A tryptophan on a helix of the target, an ABM domain-containing protein from a Thermoleophilaceae bacterium, is the most distinctive residue of this binding site. Leucines and charged residues share its helix, and a hydrophobic, proline-rich loop runs nearby.

The target sequence is MQVVQINWVVNPFRGDKFEHAWRSRAEAVLDYGASAYALFRSKEDPLKFTQLSYFEDKLDWDRYWLSEEISDARAEISGWYQVPLLPVWHSVVDASTRERAPAQSDG

The starting minibinder, 79 residues long, is SREERIARDLKEAADALHRLQDDVTDQEDAEVIFPALAAILRASEGGDLGEVVRSVRRAARRLGSDELRESARRLARRQ

Backbone model:
């Protein structure tokens, strides 16, 4: 299991537009074999976004990132963010979630 | 089989490109890596090995990578 990180630095006055436009594109990694994703907006600098995508196979990320769908999406917003826009890979050392019990009825 | 050897050589080239990707610091260097990965993806789906060889060689020259040059040479032998 590996995670790829994209660090977006959005230009002034484009932060809300980027958040709105890119939410569905970040989620789209799930259609390319990712097991999980996250898109964060920094509280310290609301023009900085962190995109994490969890993949078993790096080539699946390449399929996503280099797809016509996502390449076109980046081109549509090319004036809104700064380059270089480079993937950074991490090995997952540890990750977990707590499985929640179903909500109990009041009855 | 020849198909299995090609798949192995494509995977090794992709791995080498991914290792170099960790070292690039500007978009221009990334621009030689991305087309080579795209060519590998197309070849994995039945596309042309010649495109992979040309794009991996271009990346090897631009980035000064002996590892990529050897990967391109191995793929060229499969053509």
């Amino acid at each position: 299991m590996q995670v790829v990180q994209i660090n977006w630095v959005v230009n002034p006055f484009r932060g809300d537009k980027f958040e709105h436009a890119w939410r569905s594109r970040a989620e789209a990694v799930l259609d390319y074999g990712a097991s999980a994703y996250a898109l964060f907006r920094s509280k310290e600098d609301p023009l900085k976004f962190t995109q994490l995508s969890y993949f078993e196979d790096k080539l699946d990320w390449d399929r996503y990132w280099l797809s016509e769908e996502i390449s076109d999406a980046r081109a549509e917003i090319s004036g809104w963010y700064q380059v270089p826009l480079l993937p950074v890979w991490h090995s997952v050392v540890d990750a977990s979630t707590r499985e929640r019990a179903p909500a109990q009825s009041d009855g | 089989s020849r198909e299995e050897r090609i798949a192995r050589d494509l995977k090794e080239a992709a791995d080498a490109l991914h290792r170099l990707q960790d070292d690039v610091t500007d978009q221009e260097d990334a621009e030689v890596i991305f087309p080579a990965l795209a060519a590998i993806l197309r070849a994995s789906e039945g596309g042309d090995l010649g495109e992979v060889v040309r794009s991996v060689r271009r990346a090897a020259r631009r980035l000064g990578s002996d590892e990529l040059r050897e990967s391109a040479r191995r793929l060229a032998r499969r053509q």

Every structure and binding outcome here comes from computation, and none from measurement. The binder's first two helices meet the target's helix from K58 to L66, including that tryptophan, W65, and its loop from P84 to P87. Each design makes one or more swaps in the best binder so far, called the template.

Bearing the Q21->G swap, the binder is predicted to bind far less strongly. Q21, in helix 1, rests against the target's P87, whereas the variant has no reliable placement on the target. Glycine removes the side chain and loosens a helix, and either effect could be responsible.

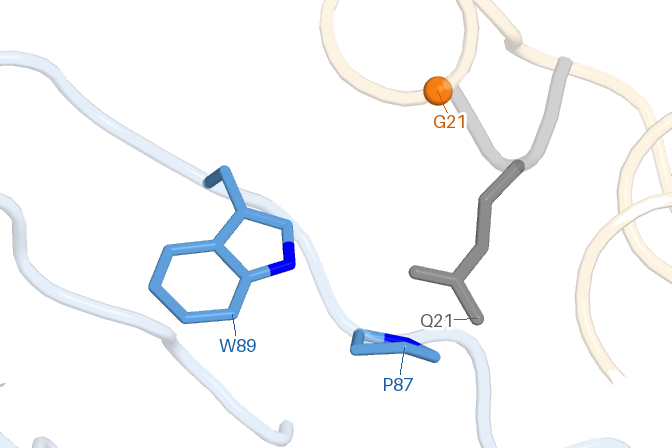
Q21->G beside target P87 and W89, with the old side chain gray, the new residue orange and target residues blue. These views use one predicted model apiece and draw its polar contacts as dashes; the text counts only contacts that most of the models share.

Against the template, the V24->Y variant loses heavily on predicted affinity. V24 lies in the loop between helices 1 and 2, against the target's L86. No convincing complex emerges with tyrosine, perhaps because its ring is too large for the space.

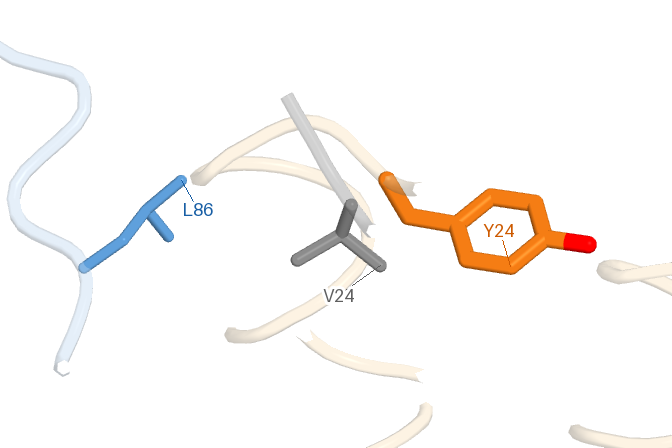
V24->Y near target L86, with the variant overlaid on the earlier pose.

In the computational screen, A30->Q + A38->F is predicted to weaken binding greatly. These helix 2 alanines only graze the target's L86 and L66, respectively. Enlarging both leaves the binding mode uncertain, which suggests crowding, although neither swap can be singled out.

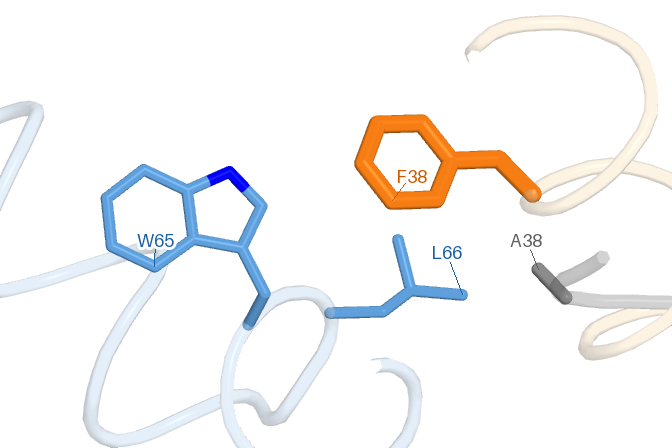
A38->F beside target W65 and L66.

Modelled binding after A14->V + E45->F deteriorates sharply. In the template, A14 of helix 1 sits against the target's L59, and E45 of helix 2 forms a salt bridge with its R63. The variant cannot be placed with confidence. Branched valine may fit poorly where alanine sat, and phenylalanine cannot preserve the charge pair.

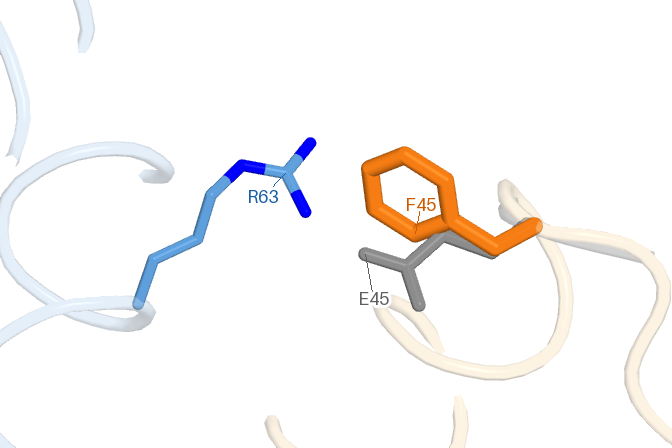
E45->F near target R63, with the variant overlaid on the earlier pose.

Computed binding after Q21->E + L41->Q is far worse than that of the template. Q21 normally meets the target's P87, while L41 of helix 2 spans its L59, D62 and R63. No dependable complex remains, plausibly because a new charge and a polar amide are costly to shield from water at these packing positions.

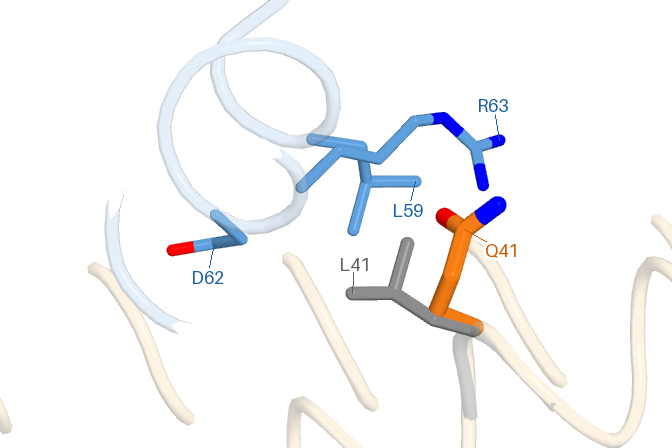
L41->Q near target L59, D62 and R63, with the variant overlaid on the earlier pose.

With K11->R + F34->Y installed, the design is expected to be a far superior binder, and it becomes the template. In helix 1, K11 has no lasting contact, but R11 forms a salt bridge with the target's D57. In helix 2, Y34 keeps phenylalanine's packing against the target's W65 and L66 while adding a hydroxyl. Arginine's reach and broad charged tip offer one explanation, though either swap may contribute.

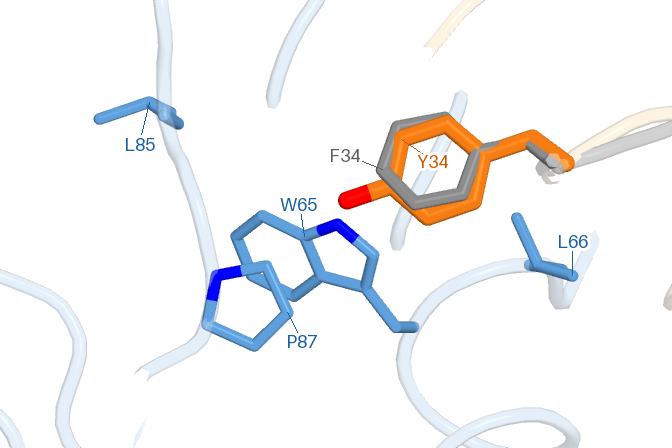
F34->Y among target W65, L66, L85 and P87.

Bearing A16->G, the binder is predicted to bind more strongly, and the swap is carried forward. Neither residue at this helix 1 position holds a contact with the target, so the contacts do not explain the gain.

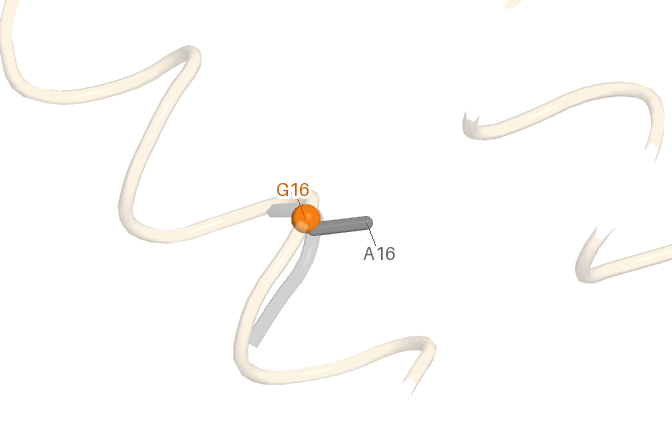
A16->G, with no target residue near enough to draw.

Against the new template, the R11->P variant loses by a wide margin on computed affinity. The salt bridge to the target's D57 disappears, and proline supplies no replacement. This supports a role for the charge pair, but proline also lacks the backbone NH that helices rely on and may distort helix 1.

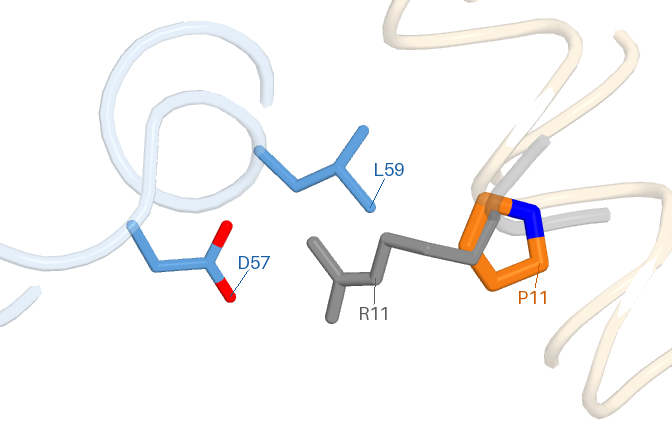
R11->P beside target D57 and L59.

The screen predicts that R11->P + Y34->W greatly weakens binding. The bridge to the target's D57 is again lost, as is A14's packing on its L59. W34 still lies against the target's W65 and L66, but lacks the hydrogen bond that Y34 makes to W65 in this template. Since proline alone is so damaging, tryptophan's own effect is unclear.

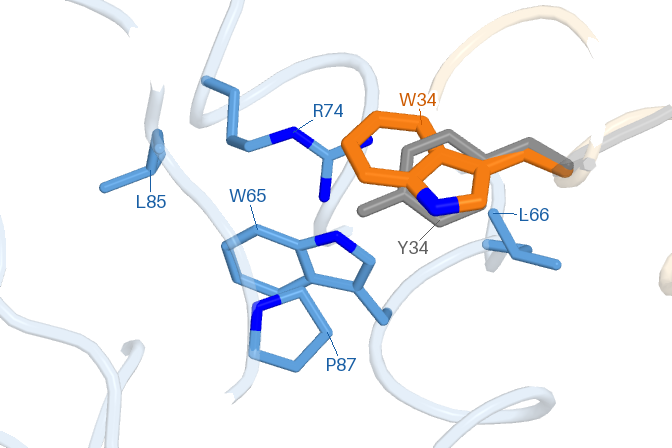
Y34->W among target W65, L66, R74, L85 and P87.

Predicted binding after H18->W + T25->L deteriorates severely. H18 of helix 1 packs against the target's K58 and L59 and hydrogen-bonds to its D62, while T25 in the binder's loop only brushes the target's P84 and L86. The variant finds no clear binding mode. Tryptophan may be too bulky for histidine's partly polar niche, though the leucine could share the blame.

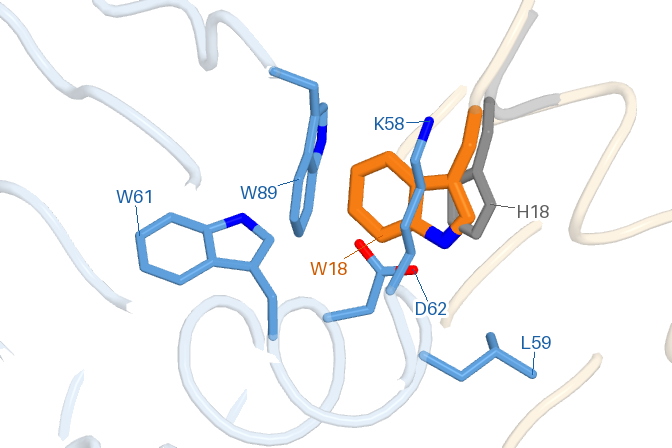
H18->W near target K58, L59, W61, D62 and W89, with the variant overlaid on the earlier pose.

After Q21->R + A30->S, modelled binding is far worse than the template's. R21 leaves the target's P87 to form a salt bridge with its D62 and lean on its W89, while S30, like alanine, scarcely reaches its L86. Meanwhile the binder's Q27 loses its packing on target V83 and its hydrogen bond to the L85 backbone, and Y34 loses its bond to target W65. The new salt bridge apparently cannot repay those losses.

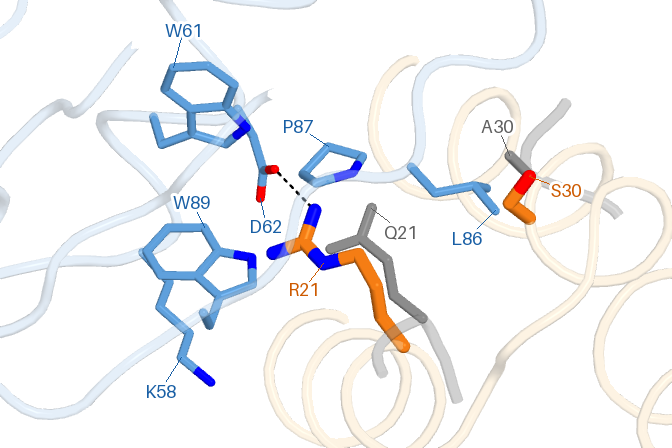
Q21->R + A30->S among target K58, W61, D62, L86, P87 and W89.

With R11->K + Y34->F installed, the design is expected to be an inferior binder. Back at the starting residues, K11 only skims the target's D57 and L59, and F34 packs against its W65 and L66 without a hydrogen bond. The reversal supports the value of arginine and tyrosine as a pair, without separating them.

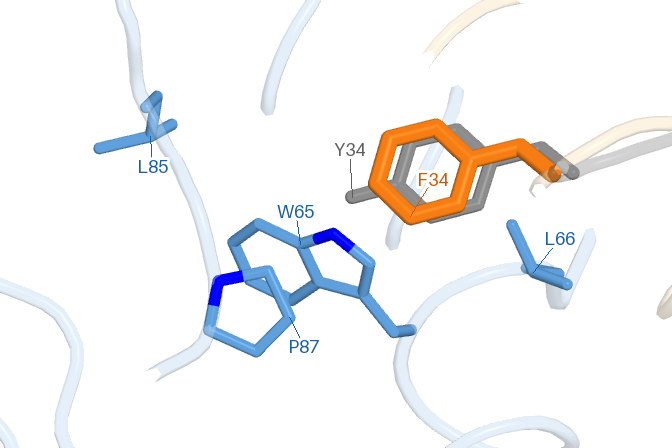
Y34->F among target W65, L66, L85 and P87.

Bearing D26->P, the binder is predicted to bind much less strongly. D26, in the binder's loop, has only glancing contact with the target's P84 and L86, and proline retains just the former. The larger changes are nearby, as Q21 comes away from target P87 and Q27 from target V83 and P84. Proline's constrained backbone probably reshapes the turn that positions both glutamines.

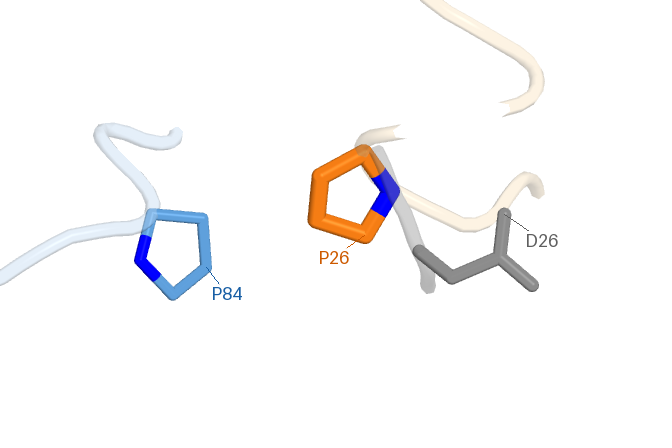
D26->P near target P84, with the old binder overlaid on the new pose.

Against the template, the V24->T + Y34->I variant loses heavily on modelled affinity. T24 gives up valine's now marginal contact with the target's L86. I34 keeps the target's L66 but neither packs against nor bonds to its W65, suggesting that a ring is needed to reach both. Q21 also loses target P87, and Q27 loses target V83 and the L85 backbone bond.

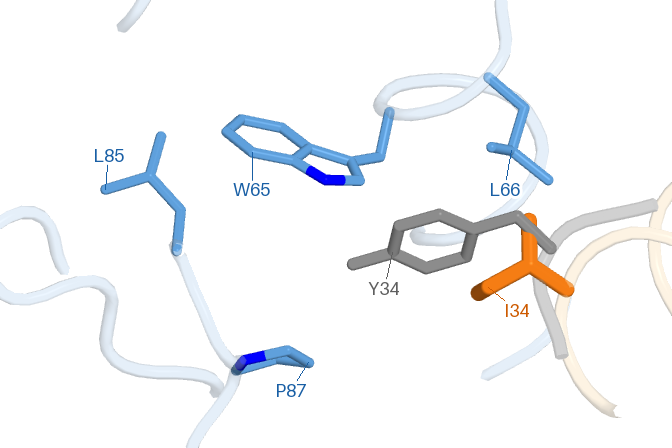
Y34->I among target W65, L66, L85 and P87.

In the screen, Q27->D + Y34->L is predicted to weaken binding severely. Q27 of helix 2 lies against the target's V83 and P84 and bonds to its L85 backbone, whereas the shorter aspartate, with no side-chain donor, merely grazes P84. L34, like isoleucine, holds the target's L66 but loses its W65, and the binder's H18 slips off target L59. Both swaps plausibly contribute.

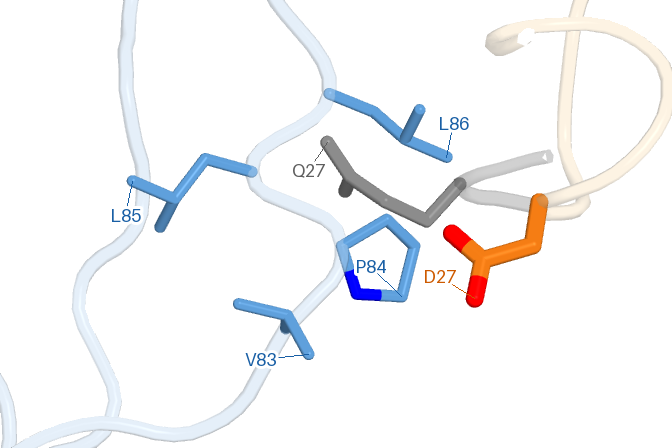
Q27->D beside target V83, P84, L85 and L86.

Computed binding after A14->G + D22->E + L41->K deteriorates greatly. A14 and L41 both rest on the target's L59, while D22 of helix 1 hardly meets its K58 and W89. The variant has no trustworthy bound arrangement. Lost hydrophobic cover for target L59 and a positive charge near target R63 are possible causes.

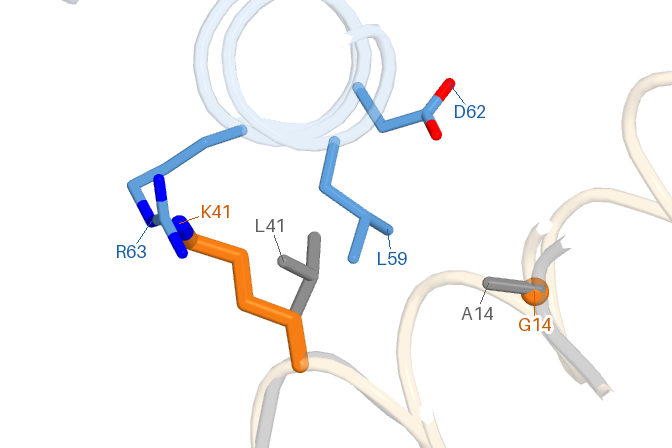
A14->G + L41->K near target L59, D62 and R63, with the variant overlaid on the earlier pose.

Predicted binding after A30->N + P35->A + L75->V is better than that of the template, and all three swaps are kept. N30 packs against the target's L86, which alanine only brushed, and Y34's hydrogen bond moves from the target's W65 to its W61. Binder positions 35 in helix 2 and 75 in helix 4 have no persistent target contact before or after. The added packing may help, as may removing a helical proline, but their shares are unknown.

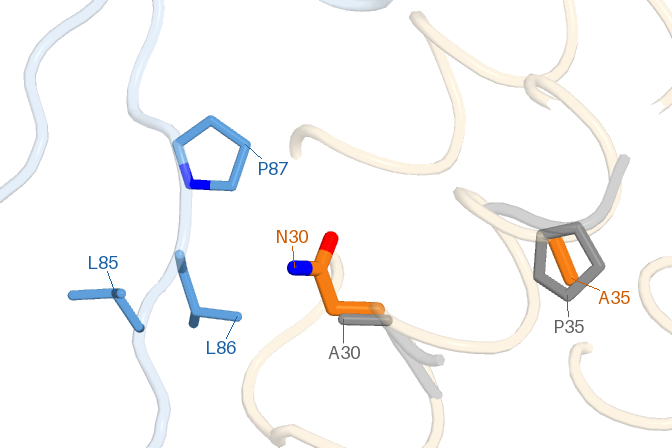
A30->N + P35->A with target L85, L86 and P87.

With Y34->I + L37->V + L41->A installed, the design is expected to be a far inferior binder. In the template, Y34 engages the target's W61, W65 and L66, L37 its D62, and L41 its L59, D62 and R63. Shrinking all three leaves no credible complex, probably because helix 2 no longer fills the space against the target's helix.

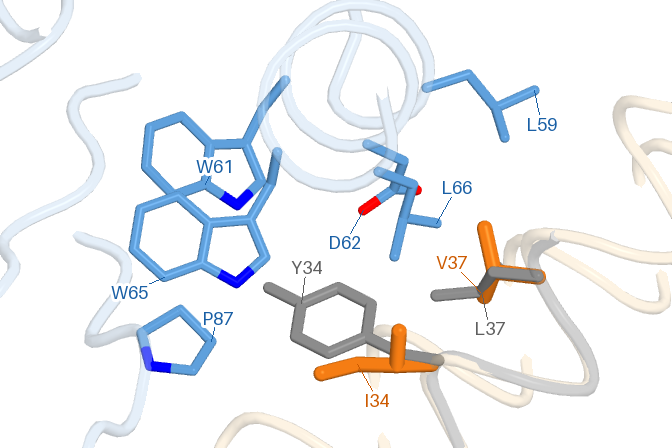
Y34->I + L37->V near target L59, W61, D62, W65, L66 and P87, with the variant overlaid on the earlier pose.

The best design overall carries K11->R + A16->G + A30->N + F34->Y + P35->A + L75->V. Its interface is confidently modelled, and it is predicted to bind far better than the starting binder.

Its sequence is SREERIARDLREAADGLHRLQDDVTDQEDNEVIYAALAAILRASEGGDLGEVVRSVRRAARRLGSDELRESARRVARRQ

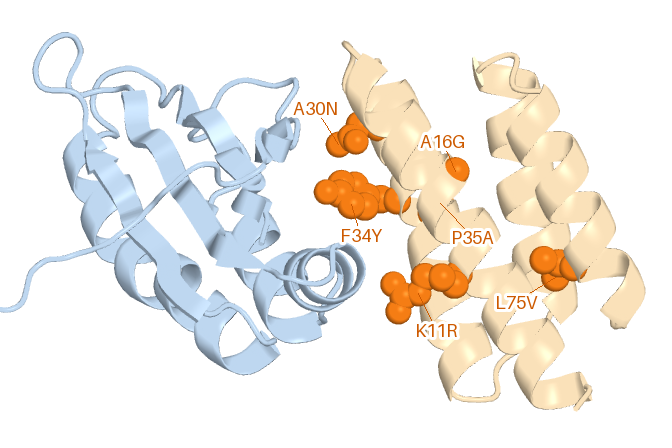
The final complex, with the target pale blue, the binder pale orange and side chains that differ from the start as orange spheres.

The predictions favor a binder that holds the target's helix and loop together. Along the target's helix, they favor arginine at binder position 11 to pair with D57, a small alanine at 14 against L59, and histidine at 18 to bond with D62. Tyrosine at binder position 34 offers a ring to the target's W65 and L66 and a hydrogen bond to its W61, with leucines at 37 and 41 completing the packing. Along the target's loop, they favor neutral amides: glutamine at binder position 21 against P87, glutamine at 27 reaching the L85 backbone, and asparagine at 30 against L86.

They disfavor proline at binder positions 11 and 26, glycine at 21 and tyrosine at 24. On the less direct evidence of combined swaps, they also disfavor charge at 21 or 27, extra bulk at 18 or 38, an aliphatic residue at 34, and a small or polar one at 41.